# Redesigning a nanobody against the transcriptional regulator PuuR

Target, the HTH-type transcriptional regulator PuuR (Terrabacteria group): MRVEEYIPLRITELCEKRGYTKYRLSQLTDMSQTALANIINQKSVPTVVTLERICKAFGITLAQFFTEDGGRLNLTEEQNETLEIWDGLETKEREIFLSFIRSLKK

Starting nanobody (VHH): QVQLVETGGGLVQAGGSLRLSCATSGFTSRPLISGWYRQAPGKERELVASIDILGRTKYADSVKGRFTISRDNAKNTISLEMNSLKPDDTAVYYCNIHTSSFFSPSNWGQGTQVTVSS

The predicted pose of the binder on its target:
Amino acid sequence: MRVEEYIPLRITELCEKRGYTKYRLSQLTDMSQTALANIINQKSVPTVVTLERICKAFGITLAQFFTEDGGRLNLTEEQNETLEIWDGLETKEREIFLSFIRSLKK
Amino acid sequence: QVQLVETGGGLVQAGGSLRLSCATSGFTSRPLISGWYRQAPGKERELVASIDILGRTKYADSVKGRFTISRDNAKNTISLEMNSLKPDDTAVYYCNIHTSSFFSPSNWGQGTQVTVSS
Repeated sequence: MRVEEYIPLRITELCEKRGYTKYRLSQLTDMSQTALANIINQKSVPTVVTLERICKAFGITLAQFFTEDGGRLNLTEEQNETLEIWDGLETKEREIFLSFIRSLKK
Repeated sequence: QVQLVETGGGLVQAGGSLRLSCATSGFTSRPLISGWYRQAPGKERELVASIDILGRTKYADSVKGRFTISRDNAKNTISLEMNSLKPDDTAVYYCNIHTSSFFSPSNWGQGTQVTVSS
């Protein structure tokens, strides 16, 4: 797949995942709906700077734009909750937590 | 790991019809684009039909009006309905998908043979 084919399809996928309309994306990026439509319909290829602005609107990096969502960077709700709990634990509490989890794994 | 299994090939008379099916699995994100390709002996693999995440389709000129690609997201299948088959349609047919992993290599199945007799 060529990069100029990938970019519009990935933007479309991200809009679906976020529930963003084209209008909402135009507000978040400060781009016209026409400019976004041209990108999505493969009538223009964005510059790297323009693509970075679009990624910022989705709350992702340029690297994440080109990587599959299912990786370590896209955690489940339960995984996110686990990390939030972990971040709030003191060193002693973390030791207890790890000891318990390790006992479950054999 | 991504797996693709093509079925539905066979021997058919010119003017006949076949329906190819591609069962897909082993991916975590919805395909951005899916397609059917074919390769005849001594020729390069060529795109036959594609369908993207918006449902937009593209067809090779040689099959336009005769072939129809479709996708069932609930069953993770991609189908190619082939009508008015010609001997020139004889080839191994492959399906392919692309996910939100731009740098990953393309994944190909083993293909299914379609043979159109005159």

The site centred on a target helix presenting Tyr6, Pro8, Leu9 and Thr12 beside the charged Arg10, Glu13, Glu16 and Lys17. It also took in the target's N-terminus, Ile40, Gln42 and the stretch from Phe66 to Glu68. The nanobody's CDR1 and CDR2 lay against the helix, while CDR3 bridged it to the region around target Phe66.

Numbering is sequential along each chain and follows no antibody scheme. Nothing was assayed: all structures and effects on binding were predicted by a model.

## 1. Asp52→Tyr

Asp52→Tyr in CDR2 left predicted binding about level, so the starting design remained the incumbent, or best so far. Both side chains rested against target Leu9. The ring found no new partner, and binder Ile53 lost touch with target Thr12.

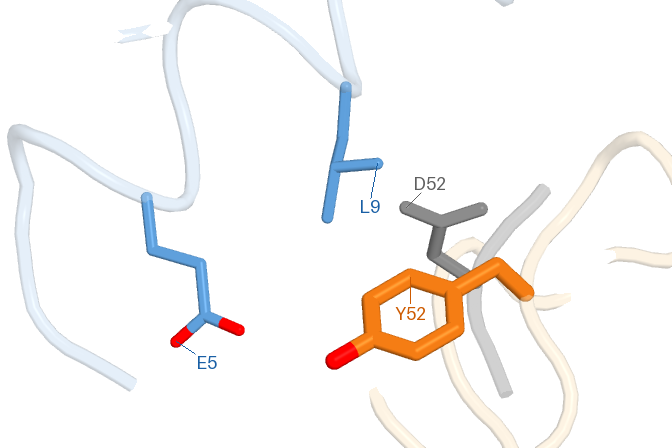
Asp52→Tyr, with the old side chain gray, the new one orange, and target Glu5 and Leu9 blue. These views use one predicted model apiece and draw its polar contacts as dashes; the text counts only contacts that most of the models share.

## 2. Thr99→Lys

Thr99→Lys in CDR3 made no clear difference in silico and was dropped. Threonine only grazed target Tyr6 and Glu68, whereas lysine formed a salt bridge with Glu68. Losses elsewhere may have offset it: binder Ser29 gave up its hydrogen bond to Glu68, and binder Phe102 its contact with target Arg2.

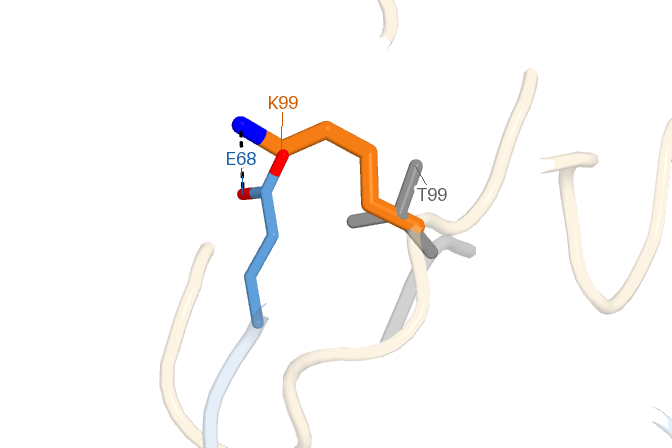
Thr99→Lys beside target Glu68.

## 3. Phe103→Pro

Phe103→Pro in CDR3 roughly matched the incumbent in silico and was not kept. Phenylalanine had leaned on target Phe66, while proline made no lasting contact, and binder Thr28 lost its hydrogen bond to target Glu68. That aromatic pairing seemed dispensable in this design.

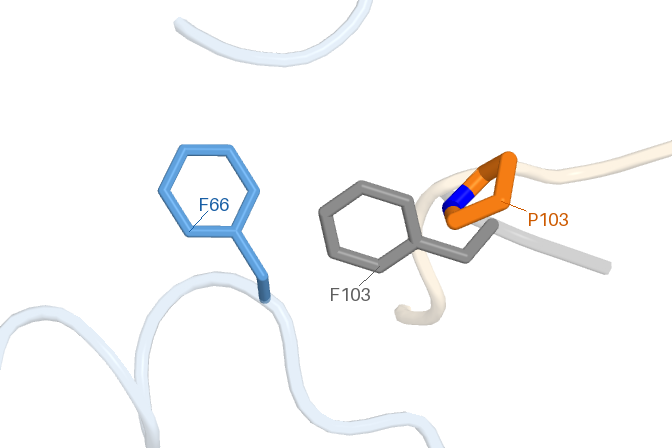
Phe103→Pro beside target Phe66.

## 4. Leu32→Tyr

Leu32→Tyr in CDR1 brought a large predicted loss and was rejected. Leucine had nestled among target Tyr6, Leu9, Arg10 and Glu13. The variant could not be placed reliably, but a rigid ring with a hydroxyl was plausibly too bulky for that space.

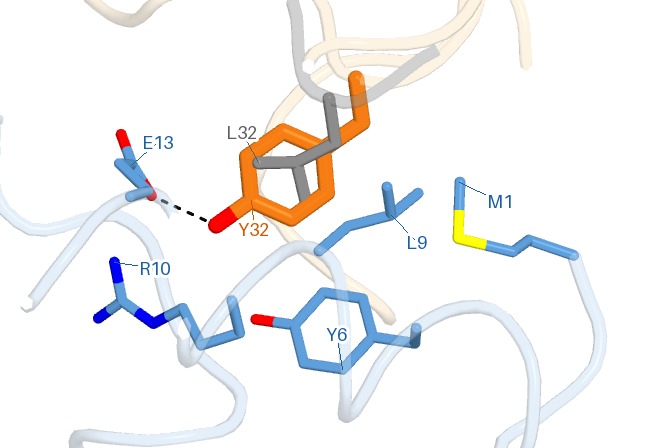
Leu32→Tyr with target Tyr6, Leu9, Arg10 and Glu13.

## 5. Ser100→His

Ser100→His in CDR3 was predicted to weaken binding and was discarded. Serine had touched target Arg10 and hydrogen-bonded to Glu13, while its backbone bonded to target Tyr6 and the backbone of Glu68. No dependable binding arrangement emerged for histidine, which may have crowded this junction.

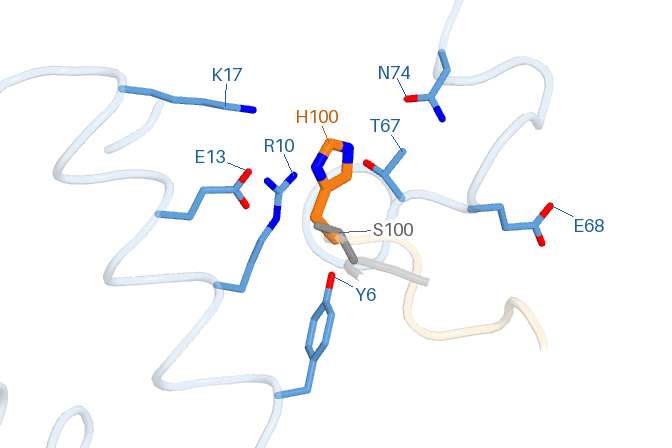
Ser100→His with target Tyr6, Arg10, Glu13 and Glu68.

## 6. Ser101→Ala

Ser101→Ala in CDR3 was about neutral in silico, and the incumbent stayed. Alanine kept serine's contact with target Glu68, suggesting that the hydroxyl mattered little. Hydrogen bonds from binder Ser29 to target Glu68 and binder Ser100 to target Glu13 disappeared without evident cost.

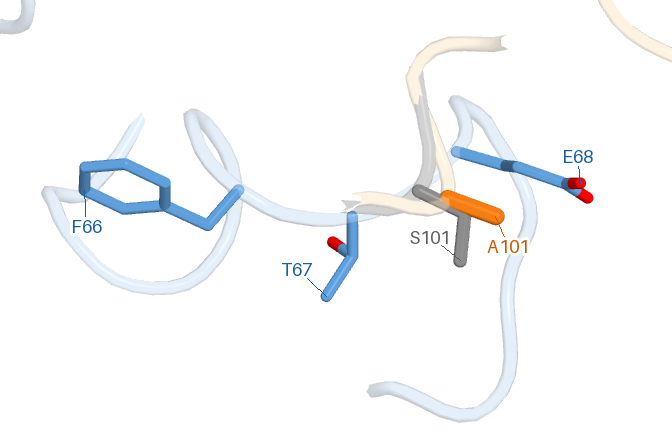
Ser101→Ala with target Phe66, Thr67 and Glu68.

## 7. Ser100→Glu

Ser100→Glu underperformed in silico and was set aside. The variant had no trustworthy placement to compare with serine's hydrogen-bond network. A carboxylate near target Glu13 and Glu68 could have been repelled, although the histidine result suggested that size alone might be a problem.

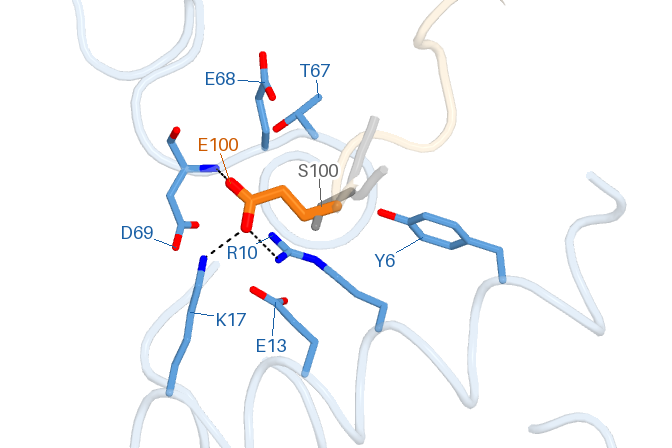
Ser100→Glu with target Tyr6, Arg10, Glu13 and Glu68.

## 8. Arg30→His

Arg30→His in CDR1 gave neither a predicted gain nor a loss and was not adopted. Arginine's salt bridge with target Glu16 gave way to hydrogen bonds with Glu13 and Glu68 and contact with Lys17. Neighbouring hydrogen bonds also shifted, so this charged edge appeared to accept alternative polar arrangements.

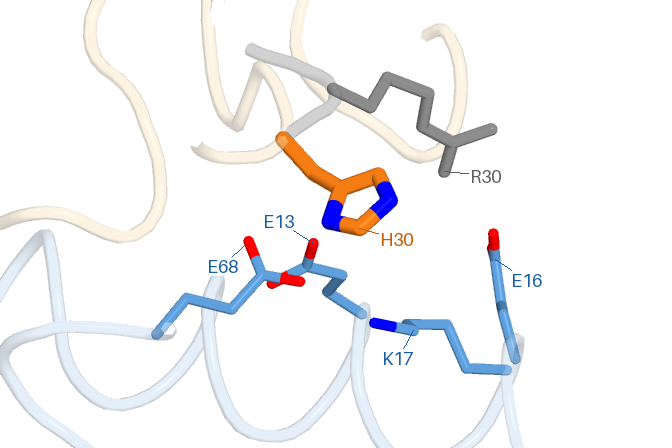
Arg30→His with target Glu13, Glu16, Lys17 and Glu68.

## 9. Ser101→Asn

Ser101→Asn was predicted to strengthen binding, and the variant became the incumbent. The residue's contact moved from target Glu68 to Thr67, while binder Thr28 lost its hydrogen bond to Glu68. The somewhat longer polar side chain may have fitted better against threonine, though it added no hydrogen bond.

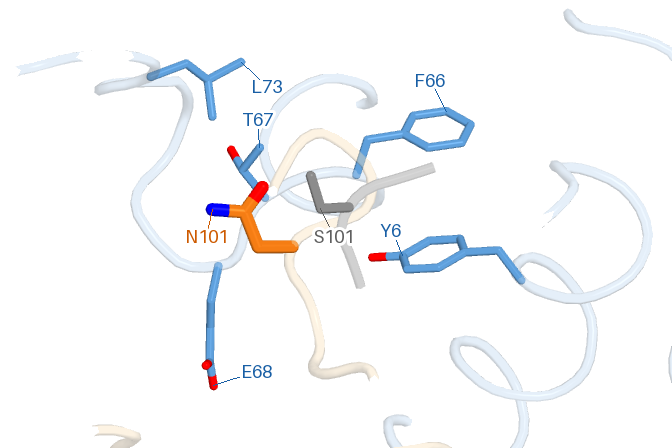
Ser101→Asn with target Phe66, Thr67 and Glu68.

## 10. Asn101→Tyr

Asn101→Tyr produced a predicted loss, so asparagine stayed. Tyrosine retained the contact with target Thr67 and reached Leu73. However, binder Asp52 parted from target Leu9, and binder Ser100 lost its hydrogen bond to target Glu13. Accommodating the ring may have disturbed the wider interface.

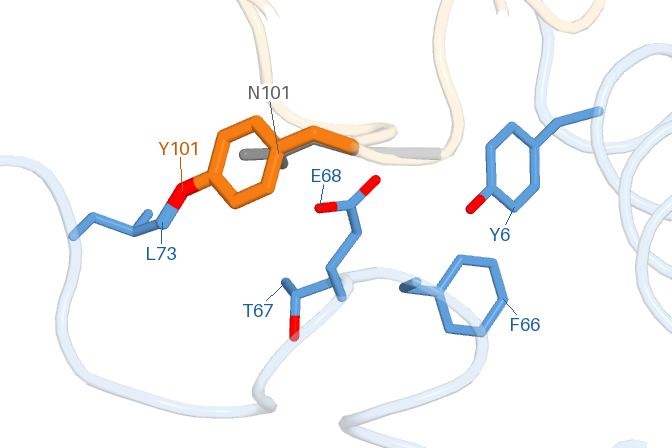
Asn101→Tyr with target Thr67, Glu68 and Leu73.

## 11. Leu54→Tyr

Leu54→Tyr in CDR2 underperformed the incumbent in silico and was dropped. Leucine had touched only target Thr12. Tyrosine added a hydrogen bond to it and contact with Leu9, and binder Thr28 regained its bond to target Glu68. These richer contacts did not explain the result.

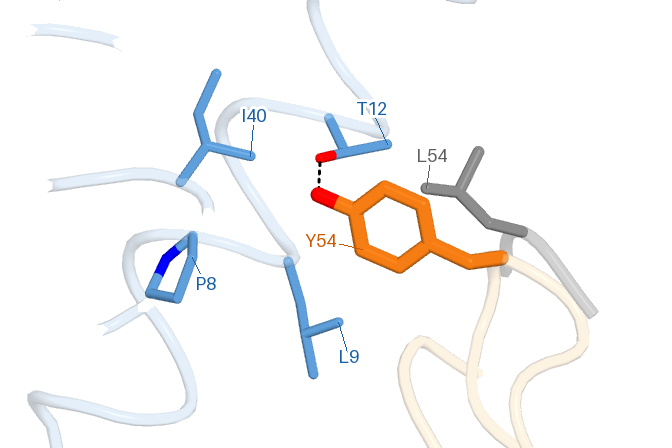
Leu54→Tyr with target Pro8, Leu9, Thr12 and Ile40.

## 12. Leu32→Val

Leu32→Val was predicted to weaken binding and was not kept. Valine still met target Leu9 but no longer reached Tyr6, Arg10 or Glu13. Hydrophobicity alone seemed insufficient here, since the shorter side chain probably left the space underfilled.

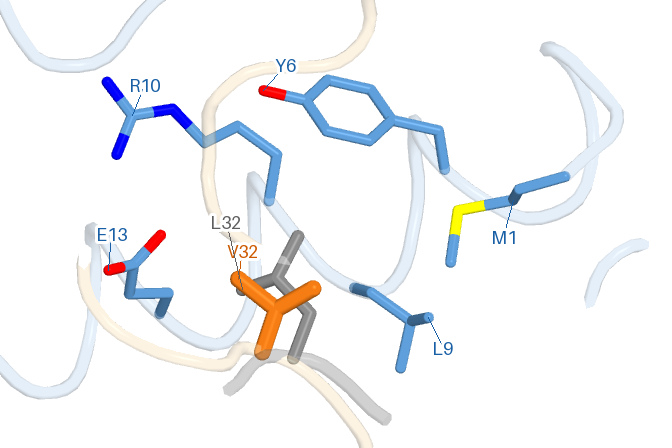
Leu32→Val with target Tyr6, Leu9, Arg10 and Glu13.

## 13. Leu54→Met

Leu54→Met delivered a predicted gain and joined Asn101 in the incumbent. Methionine extended the contact from target Thr12 to Pro8 and Leu9. Binder Ile53 also reached Leu9, and binder Lys58 formed a salt bridge with target Glu5. A flexible, unbranched chain may have followed this largely nonpolar surface better than leucine or tyrosine.

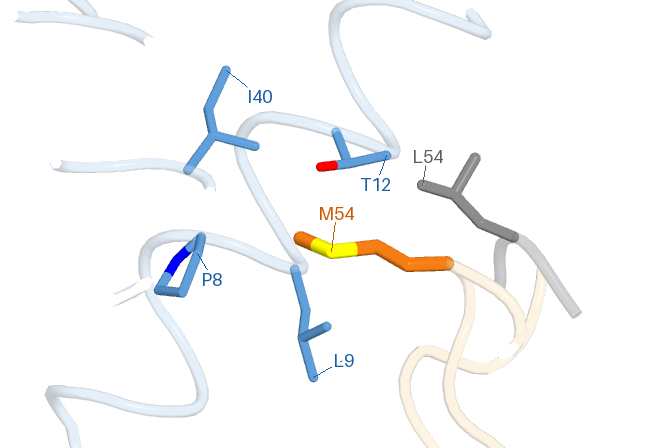
Leu54→Met with target Pro8, Leu9, Thr12 and Ile40.

## 14. Phe103→Asn

Phe103→Asn led to a predicted loss and was rejected. Phenylalanine by now lay against target Phe66 and Thr67, and asparagine held neither. Binder Met54 also lost target Leu9, and the salt bridge from binder Lys58 broke. Proline had been tolerated in round 3, so either asparagine's polarity or the changed incumbent may have mattered.

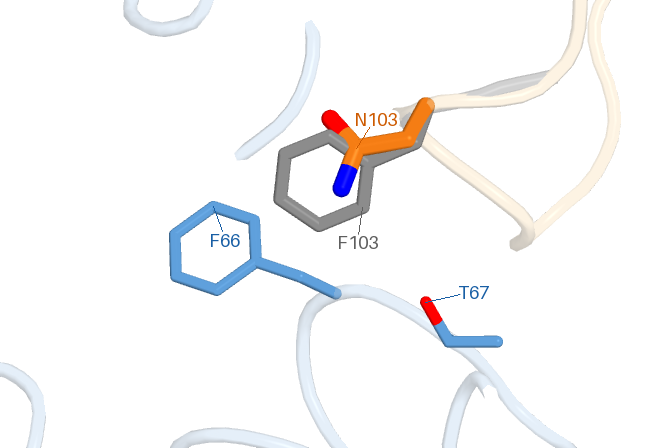
Phe103→Asn with target Phe66 and Thr67.

## 15. Leu32→Pro

Leu32→Pro was predicted to weaken binding sharply and was discarded. Of leucine's target partners, now Tyr6, Leu9 and Glu13, proline kept only Glu13. Binder Ser29 lost its hydrogen bonds to target Glu13 and Glu68, and binder Ile33 left target Met1, suggesting that proline had also distorted CDR1.

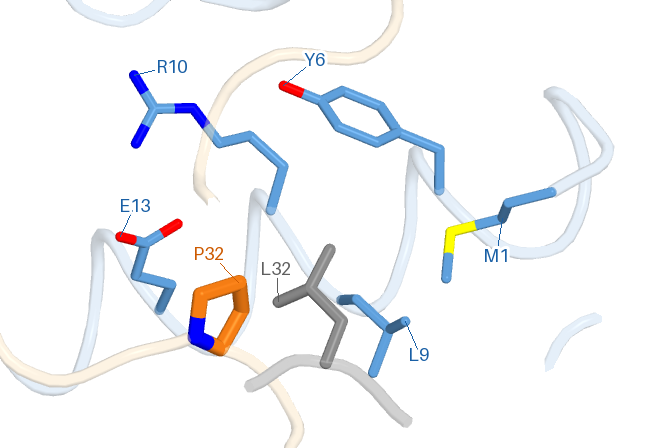
Leu32→Pro with target Met1, Tyr6, Leu9 and Glu13.

## 16. Leu32→Asp

Leu32→Asp underperformed by a wide margin in silico, so leucine stayed. No reliable complex emerged. Aspartate would presumably have put a charge where leucine covered target Tyr6 and Leu9, close to the like-charged Glu13.

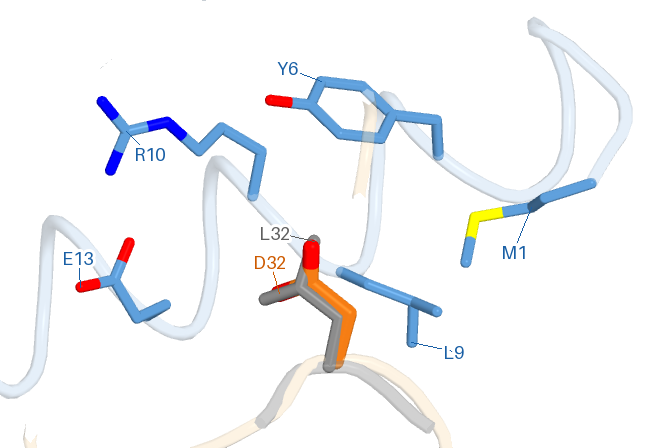
Leu32→Asp laid onto the earlier design's pose, with target Tyr6, Leu9, Arg10 and Glu13.

## 17. Ser100→Pro

Ser100→Pro outperformed the incumbent in silico and was carried forward. Proline sat against target Arg10 and Glu13 and preserved the backbone bond with Glu68. Serine's hydrogen bonds to target Tyr6 and Glu13 disappeared, as did binder Lys58's salt bridge. The compact ring may have steadied CDR3 while fitting where histidine and glutamate could not.

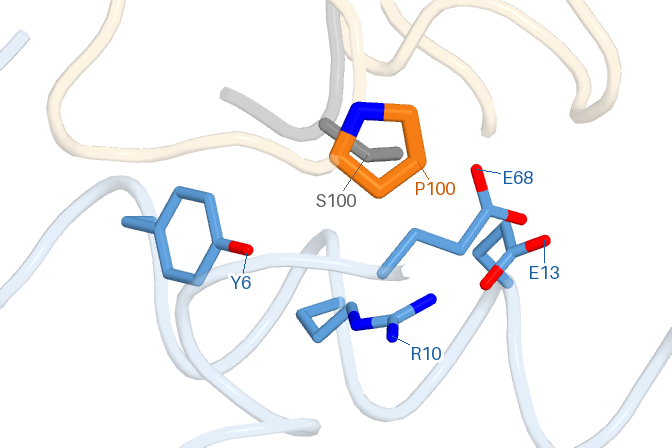
Ser100→Pro with target Tyr6, Arg10, Glu13 and Glu68.

## 18. Ile33→Leu

Ile33→Leu in CDR1 left predicted binding essentially unchanged and was not adopted. Leucine kept isoleucine's contact with target Met1 but lost Leu9. Meanwhile binder Leu32 gained target Arg10, and binder Thr28 lost its hydrogen bond to target Glu68, apparently an even trade.

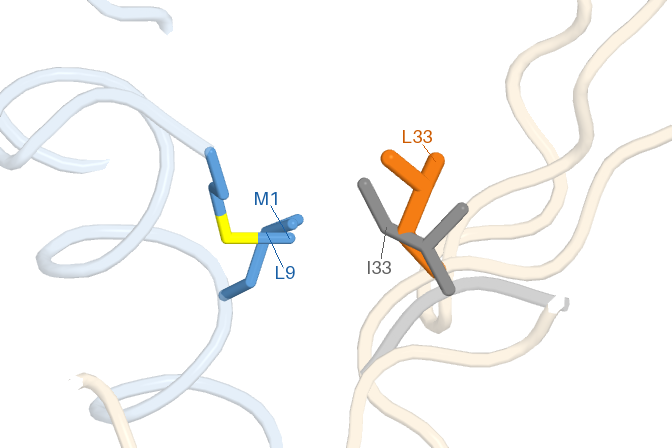
Ile33→Leu with target Met1 and Leu9.

## The final design and what PuuR wants

The best design came from round 17 and carried the substitutions Leu54→Met, Ser100→Pro and Ser101→Asn. It far outperformed the start in silico, although its interface was predicted with only moderate confidence.

Final nanobody: QVQLVETGGGLVQAGGSLRLSCATSGFTSRPLISGWYRQAPGKERELVASIDIMGRTKYADSVKGRFTISRDNAKNTISLEMNSLKPDDTAVYYCNIHTPNFFSPSNWGQGTQVTVSS

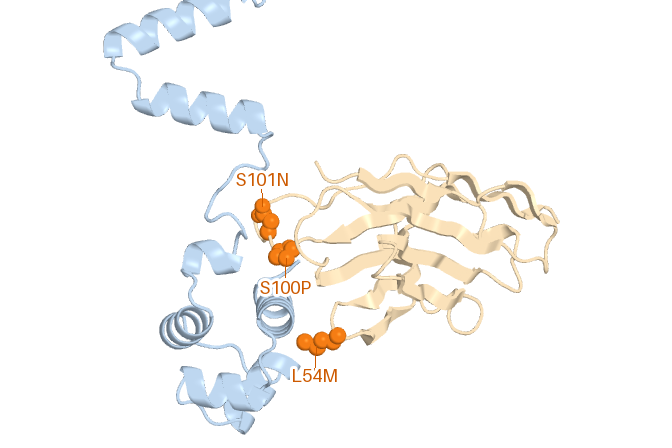
The final complex, with the target pale blue, the binder pale orange and side chains that differ from the start as orange spheres.

The predictions favored leucine at binder position 32, against target Tyr6, Leu9 and Glu13. They preferred flexible, nonpolar methionine at binder position 54, which finally spanned target Pro8, Leu9, Thr12 and Ile40. In CDR3 they favored compact proline at 100, beside target Arg10 and Glu13, and a modest amide at 101, against target Thr67.

Binder Phe102 lay against target Arg2, Val3, Tyr6 and Phe66 and shared a backbone hydrogen bond with Phe66. It looked like an anchor but was never varied. Phenylalanine remained a sensible choice at binder position 103, while positions 30, 33, 52 and 99 each tolerated the one alternative tried.

The predictions argued against valine and especially tyrosine, proline or aspartate at binder position 32. They also disfavored histidine or glutamate at 100, tyrosine at 54 or 101, and asparagine at 103. Overall, they favored side chains of fitting size and shape over those that simply added a hydrogen bond or salt bridge.